# Reshaping a minibinder against a Bacteroidota PPC domain-containing protein

The starting design is a 79-residue minibinder that lays its fourth strand along the N-terminal strand of its target, a PPC domain-containing protein from Bacteroidota. All structures here, and all judgments of whether a change helps binding, are computed rather than measured.

Target sequence: MVVVRLKQHTDLLGGLKEAVQKEQIDNAVILSGIGSLTSYHLHVVDNNTFPTENVFFKDSIPVDLTSVNGYVFNGKVHAHINISDENMAIGGHLEPGSSVFTFAIITIGVFNDEINLNRFDDKYWK

Starting binder: SVTPAEVYRALTPRGRPKFLALLAALRANPDSDPEPRIDPDDDDDGYYSVSRTRRSPVYYIDADGEIYPVDIEILRLDR

The two are predicted to dock like this:
């Protein structure tokens, strides 16, 4: 199990990638993540048929980071977040440009070498 | 790792001067290695991570030269 504390000004996705690289994580699950941000950047799908396009949401405003969920497959971070302020709550796929305000704390469950989830990264796998 | 020349060619015209400025700042820092390590990011976005060995912060830079700093603490539990 790995606990990552992201300091002020740290990019949320960049911090997750750095933790995964330093700890040499290949397969993992993001168990919990909370914090506060000064900016956010995320995307969602634009429709429910294949192929899909991404719709991006980005702003430089104070928000709470109310969840971080996802997986690490093949050493690659796949994270979804939720953010909120007094007027809105939105969620989606984490993009670079979500900057930490006070701190963020994320807990990652690391699978041992006997577990390989890398094929789960194939969106066409059935 | 990749060379600075390889990164420069991959960046947009807008990103190139920002990348050169980052490299110049790192090379001028006496606490930095004279040759910062640059690695391609394996994600879809074509980002690069720029790190110094022992005392350098880590940075990610995108094709337009936007810089994403990283400063983290890690606690690993083996159980």
């Amino acid at each position: 199990m790995v606990v990552v504390r992201l300091k002020q000004h740290t990019d949320l996705l960049g911090g997750l990638k750095e933790a995964v690289q330093k700890e040499q994580i290949d397969n993992a699950v993001i168990l919990s993540g909370i914090g506060s941000l000064t900016s956010y950047h995320l995307h969602v799908v634009d429709n429910n048929t294949f192929p899909t396009e991404n719709v991006f949401f980005k702003d430089s405003i104070p928000v709470d980071l109310t969840s971080v969920n996802g997986y690490v497959f093949n050493g690659k971070v796949h994270a979804h977040i939720n953010i909120s302020d007094e007027n809105m709550a939105i969620g989606g796929h984490l993009e670079p440009g979500s900057s930490v305000f006070t701190f963020a704390i994320i807990t990652i469950g690391v699978f041992n070498d006997e577990i390989n989830l890398n094929r789960f990264d194939d969106k066409y796998w059935k | 790792s990749v060379t600075p020349a390889e990164v420069y060619r991959a960046l947009t015209p807008r990103g190139r001067p920002k990348f050169l400025a980052l490299l110049a700042a790192l090379r001028a820092n006496p606490d930095s290695d004279p040759e910062p390590r640059i690695d391609p990011d394996d994600d879809d976005d074509g980002y690069y991570s720029v790190s110094r060995t022992r005392r350098s912060p880590v940075y990610y830079i995108d094709a337009d030269g936007e810089i994403y700093p990283v400063d983290i603490e890690i606690l690993r539990l083996d159980r």

Binder residues P69, D71, E73, L75 and L77 make backbone hydrogen bonds to target D11, K7, R5, V3 and M1, respectively. Between them, V70, I72, I74 and R76 face the target helix spanning G14 to E23. The binder's D71 and E73 also form salt bridges with target K7, while its loop residues D41 and D43 pair with target K17.

## 1. Y68H and I72D

The predicted effect of Y68H with I72D, judged against the starting design, is a large reduction in binding. In the reference, I72 sits among target V4, L6, G15, E18 and A19, and Y68 rests on target D11, P96 and G97. The variant cannot be placed reliably. Burying a carboxylate in a mostly nonpolar pocket is a plausible cause, though the histidine may contribute.

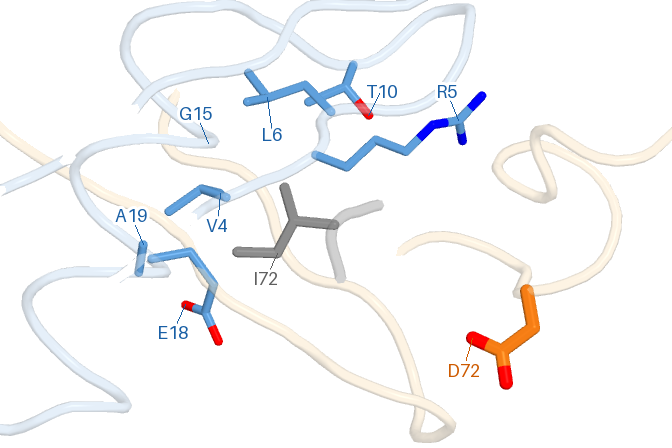
I72D, laid onto the earlier pose near target V4, L6 and A19, with the old side chain gray, the new one orange and target residues blue. Throughout, dashed lines are the polar contacts of just the one model drawn; a bond that most other predictions lack is treated as absent in the text.

## 2. Y47F and P69Y

Versus the reference, the Y47F/P69Y variant is predicted to be an equally good binder. Y69 keeps the backbone bond to target D11 and adds packing against target H9, while residue 47 leaves target P96 and only grazes K17. Binder D44 gains a salt bridge to that lysine, but some packing on target G14 and G15 disappears. Gains and losses may cancel, and the reference stays.

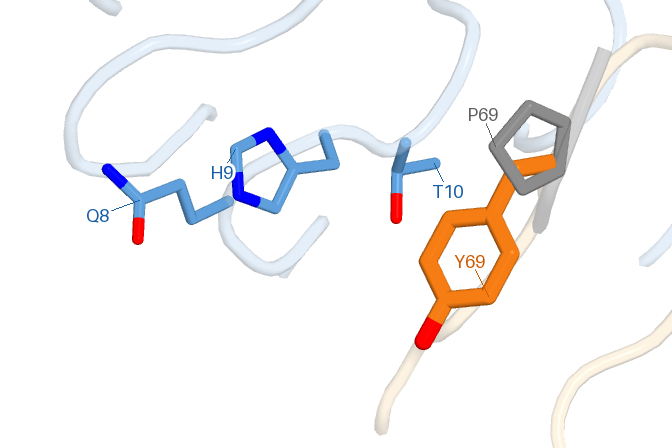
P69Y beside target Q8, H9 and T10.

## 3. D42N and I72H

The D42N/I72H variant is expected to bind far less strongly. No dependable pose emerges. Since D42 only brushes target K76 in the reference, suspicion falls on H72, whose flat, polar ring seems a poor substitute for isoleucine against target V4, L6 and A19.

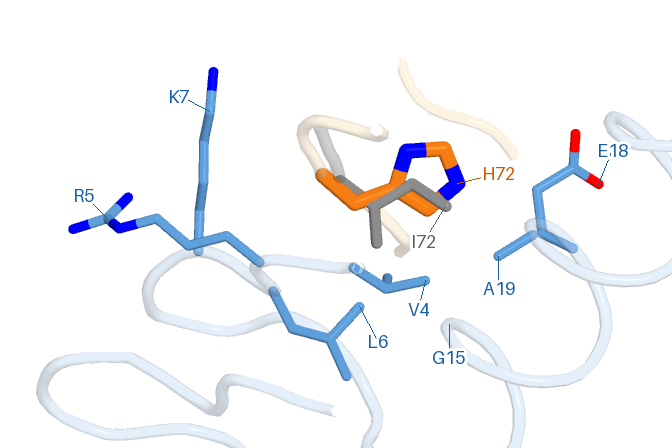
I72H among target V4, L6, G15 and A19.

## 4. D41H and I72H

D41H with I72H is likely a setback for modelled binding. The pose is again uncertain, and this pair removes both the isoleucine and an acid that pairs with target K17. Position 72 has not been changed alone, but its polar replacements consistently accompany losses, suggesting that the pocket prefers hydrocarbon.

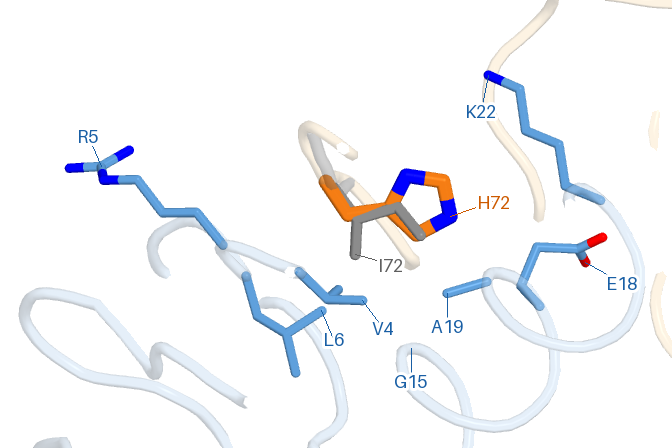
I72H with target V4, L6, E18, A19 and K22.

## 5. D42I and D45P

For the D42I/D45P variant, the modelled interface binds better. Where D42 hardly reached target K76, I42 settles against target G75, and binder D44 picks up a salt bridge to target K17. Residue 45 has no lasting contact before or after. Isoleucine may cover the exposed glycine backbone while proline stiffens the loop, but their contributions cannot be separated. Both carry forward into the new reference.

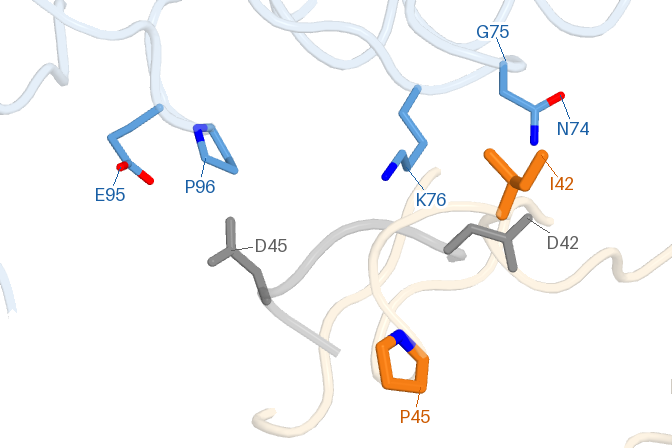
D42I and D45P with target G75, K76 and P96.

## 6. P36V and V58I

The computed effect of P36V with V58I is a reduction in binding. Residue 58 lies against target E18 either way, and residue 36 has no stable target contact, so the contacts leave this loss unexplained.

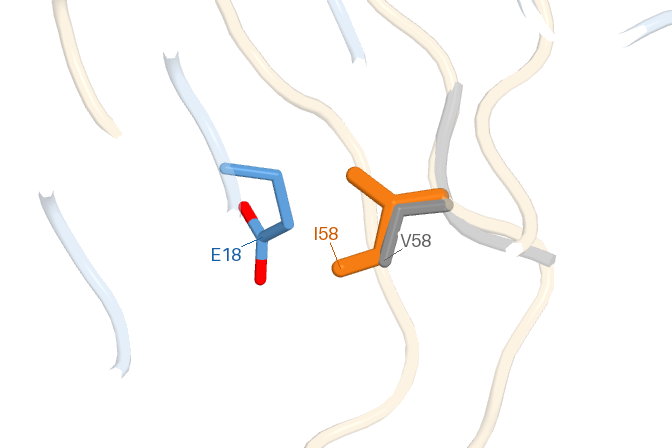
V58I beside target E18.

## 7. S32G and Y47L

Versus the reference, the S32G/Y47L variant is predicted to be much the stronger binder. Y47 leaned on target P96, whereas L47 lies against target K17. Leucine may suit the lysine's hydrocarbon stem, leaving its charged tip to the nearby acids. Residue 32 makes no persistent contact in either form, although glycine could help by relaxing its loop. This variant becomes the reference.

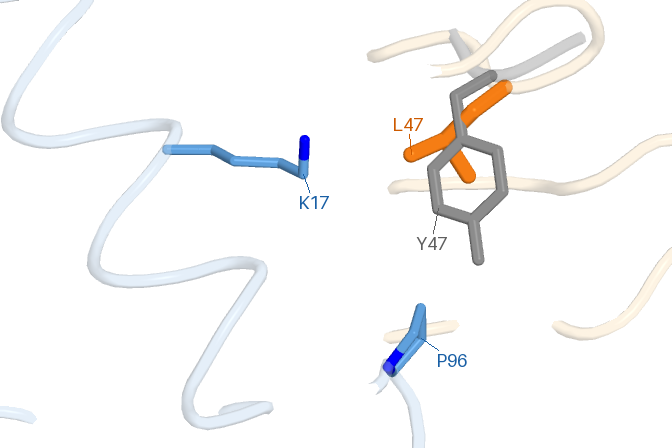
Y47L with target K17 and P96.

## 8. V58I and L75W

The V58I/L75W variant is expected to bind about as strongly as the reference, and is not kept. I58 still meets target E18, and W75 offers only the same backbone bond to target V3. This tolerance of V58I hints that P36V caused the loss in variant 6, though the backgrounds differ.

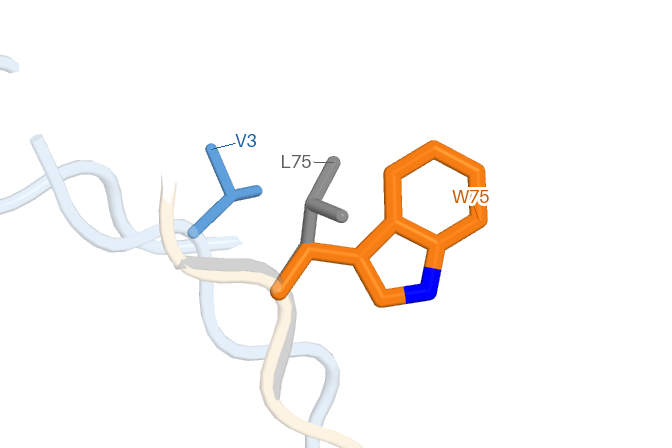
L75W beside target V3.

## 9. Y60L and V70N

Y60L with V70N is predicted to be a major setback. In the reference, Y60 covers target G14 and K17 and hydrogen-bonds to E18, while V70 covers target G14, G15 and E18. The variant has no trustworthy pose. The glycines leave a flat patch of helix that probably favors close nonpolar cover; leucine gives up the ring and hydroxyl, and asparagine brings an amide needing partners.

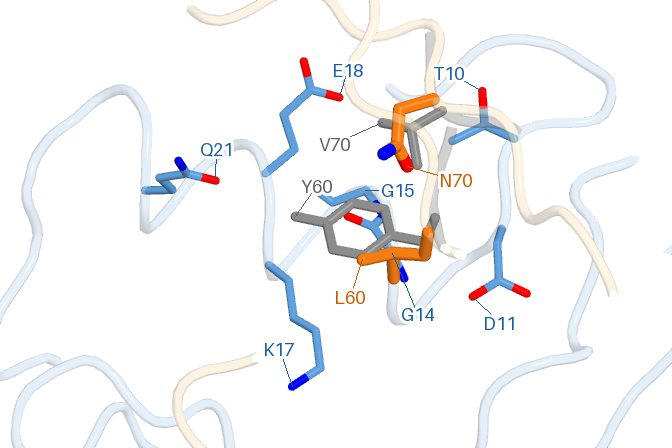
V70N and Y60L with target G14, G15, K17 and E18.

## 10. R27E and L47R

For the R27E/L47R variant, the computed interface binds far worse. R47 puts a positive charge next to target K17, where leucine had packed, and binder I42 loses a contact with target K76. A salt bridge gained between binder D43 and target K17 does not compensate. With residue 27 making no regular target contact, repulsion is the simplest reading.

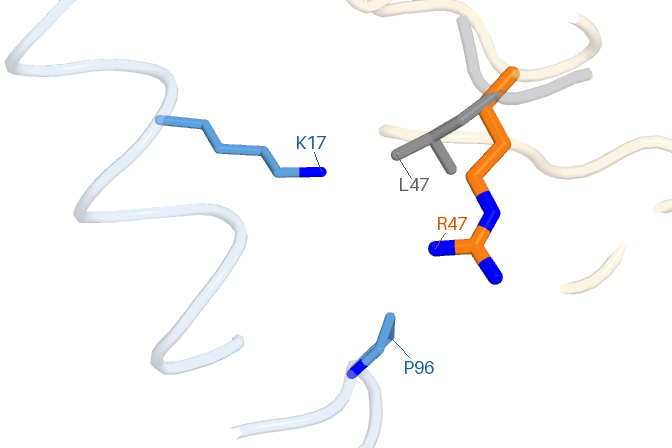
L47R with target K17 and P96.

## 11. L75R and D78W

The predicted effect of L75R with D78W is neutral, and neither is retained. R75 preserves the backbone bond to target V3, and residue 78 only skims target M1 in either form. Position 75 apparently contributes through its main chain, accepting aliphatic, aromatic and charged residues.

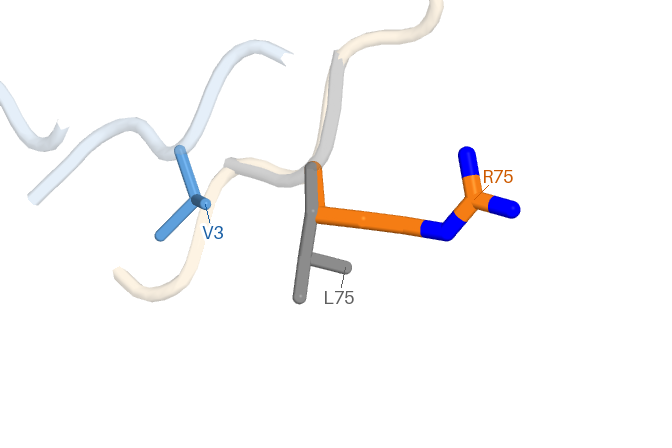
L75R beside target V3.

## 12. P69A and E73R

Versus the reference, the P69A/E73R variant is modelled as a far weaker binder. Both backbone bonds survive, but R73 loses the glutamate's packing and salt bridge with target K7. Binder D41 also lets go of target K17, and I42 of target G75. New contacts, including a salt bridge from binder R37 to target E18, fall short. Charge reversal beside K7 is the likelier culprit, though losing proline's rigidity may matter.

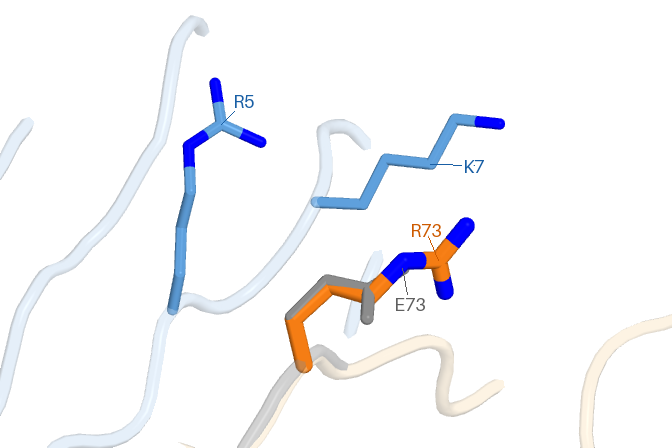
E73R with target R5 and K7.

## 13. L47R and L77R

The L47R/L77R variant is expected to bind much less strongly. R47 reaches target P96 but again sits near the like charge of K17, and R77 loses the backbone bond to target M1. The binder also loses E73's salt bridge to target K7 and R76's hydrogen bond to the backbone of target E23. A second large loss with R47 strengthens the case for repulsion.

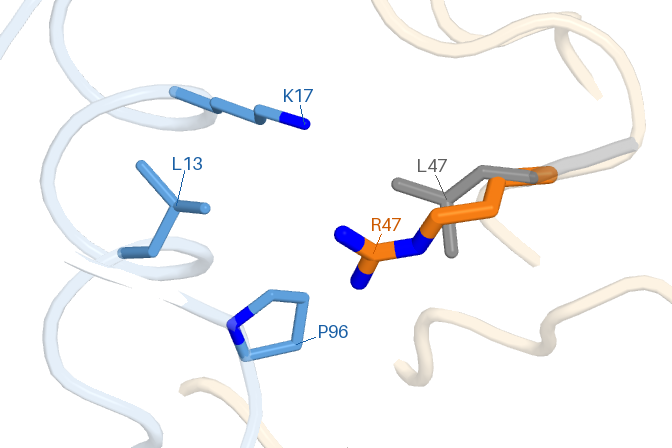
L47R with target L13, K17 and P96.

## 14. L77R and R79Q

L77R with R79Q is likely a wash for predicted binding, so the reference stands. R77 again gives up the bond to target M1, R76 loosens from target V2 and the E23 backbone, and residue 79 remains unengaged. This end of the strand seems able to fray cheaply, which points to L47R as the main problem in variant 13.

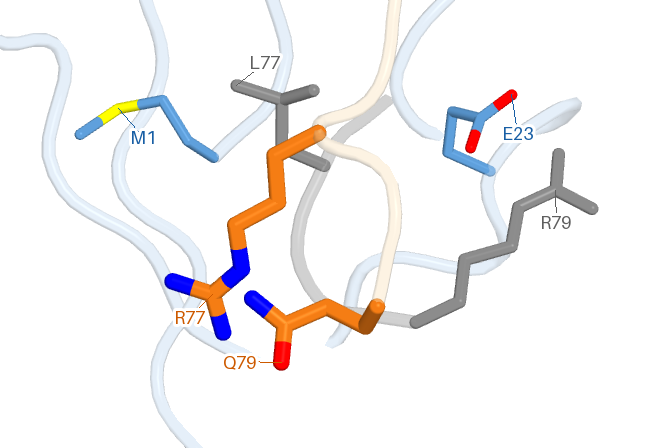
L77R and R79Q with target M1 and E23.

## 15. V58N and Y68I

For the V58N/Y68I variant, the modelled interface binds far worse. N58 keeps contact with target E18 and even adds a hydrogen bond. I68 retains target D11 but no longer reaches P96 and G97. Losing an aromatic ring against that proline-glycine surface could explain the drop, as could the cost of stripping water from the asparagine.

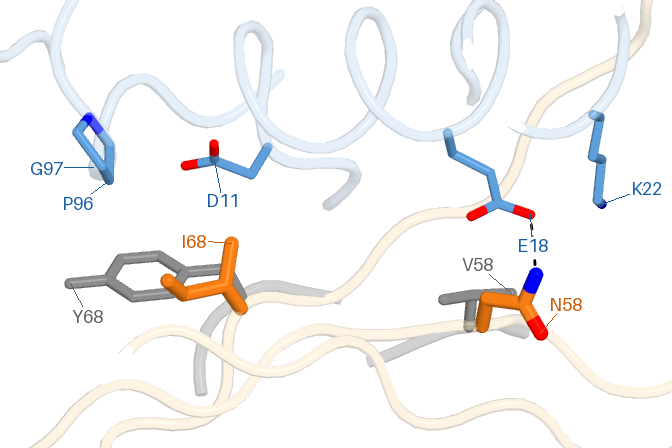
Y68I and V58N with target D11, E18, P96 and G97.

## 16. L47V and D71N

The computed effect of L47V with D71N is a reduction in binding. The shorter V47 fails to hold target K17. N71 keeps its backbone bonds to target K7 and T10 but cannot form the salt bridge to K7, and binder I42 comes away from target G75 and K76. Lost reach and lost charge may both count.

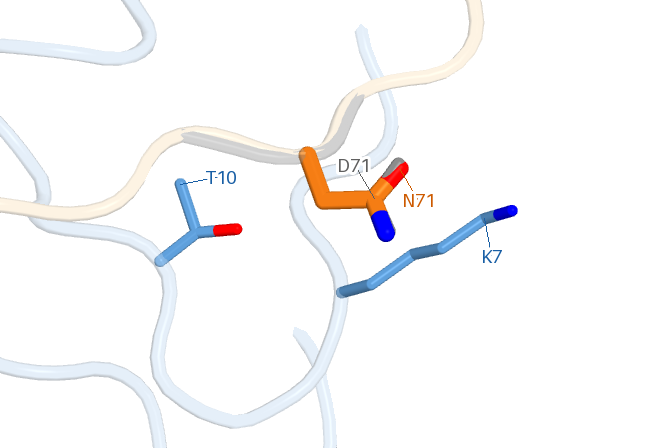
D71N with target K7 and T10.

## 17. D44N and L77A

Versus the reference, the D44N/L77A variant is predicted to bind about equally well, and is not adopted. A77 keeps the backbone bond to target M1. N44 loses the salt bridge to target K17, but binder D43 takes it up, suggesting that these acids can substitute for each other. L47's packing on that lysine also goes, so this contact alone may not explain the gain in variant 7.

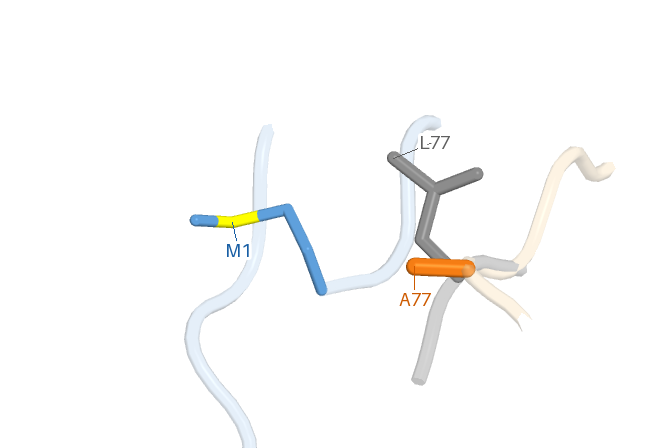
L77A beside target M1.

## What the target wants

The best design is variant 7, which carries S32G, D42I, D45P and Y47L. Its interface is confidently modelled, and it is predicted to bind far better than the start.

Final binder: SVTPAEVYRALTPRGRPKFLALLAALRANPDGDPEPRIDPDIDDPGLYSVSRTRRSPVYYIDADGEIYPVDIEILRLDR

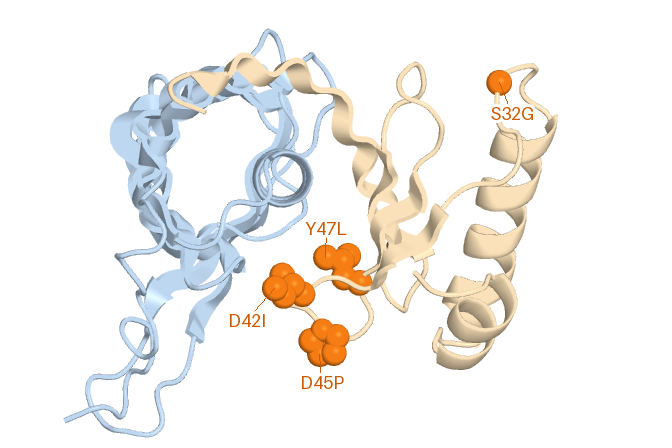
The final complex, with the target pale blue, the binder pale orange and side chains that differ from the start as orange spheres.

The predictions favor a binder strand paired with the target's N-terminal strand, with nonpolar V70 and I72 against the adjoining helix. They favor aromatic residues at binder positions 60 and 68, over target G14 and P96, and acids at 71 and 73 beside target K7. In the binder loop, they favor isoleucine at 42, along with leucine at 47 and several acids around target K17. Side chains at binder positions 75 and 77 to 79 look largely free to vary.

Because the changes came in pairs, these individual preferences remain inferences. On that footing, the predictions argue against polar residues at binder positions 70 and 72, removing the rings at 60 and 68, and placing positive charge beside target K7 or K17.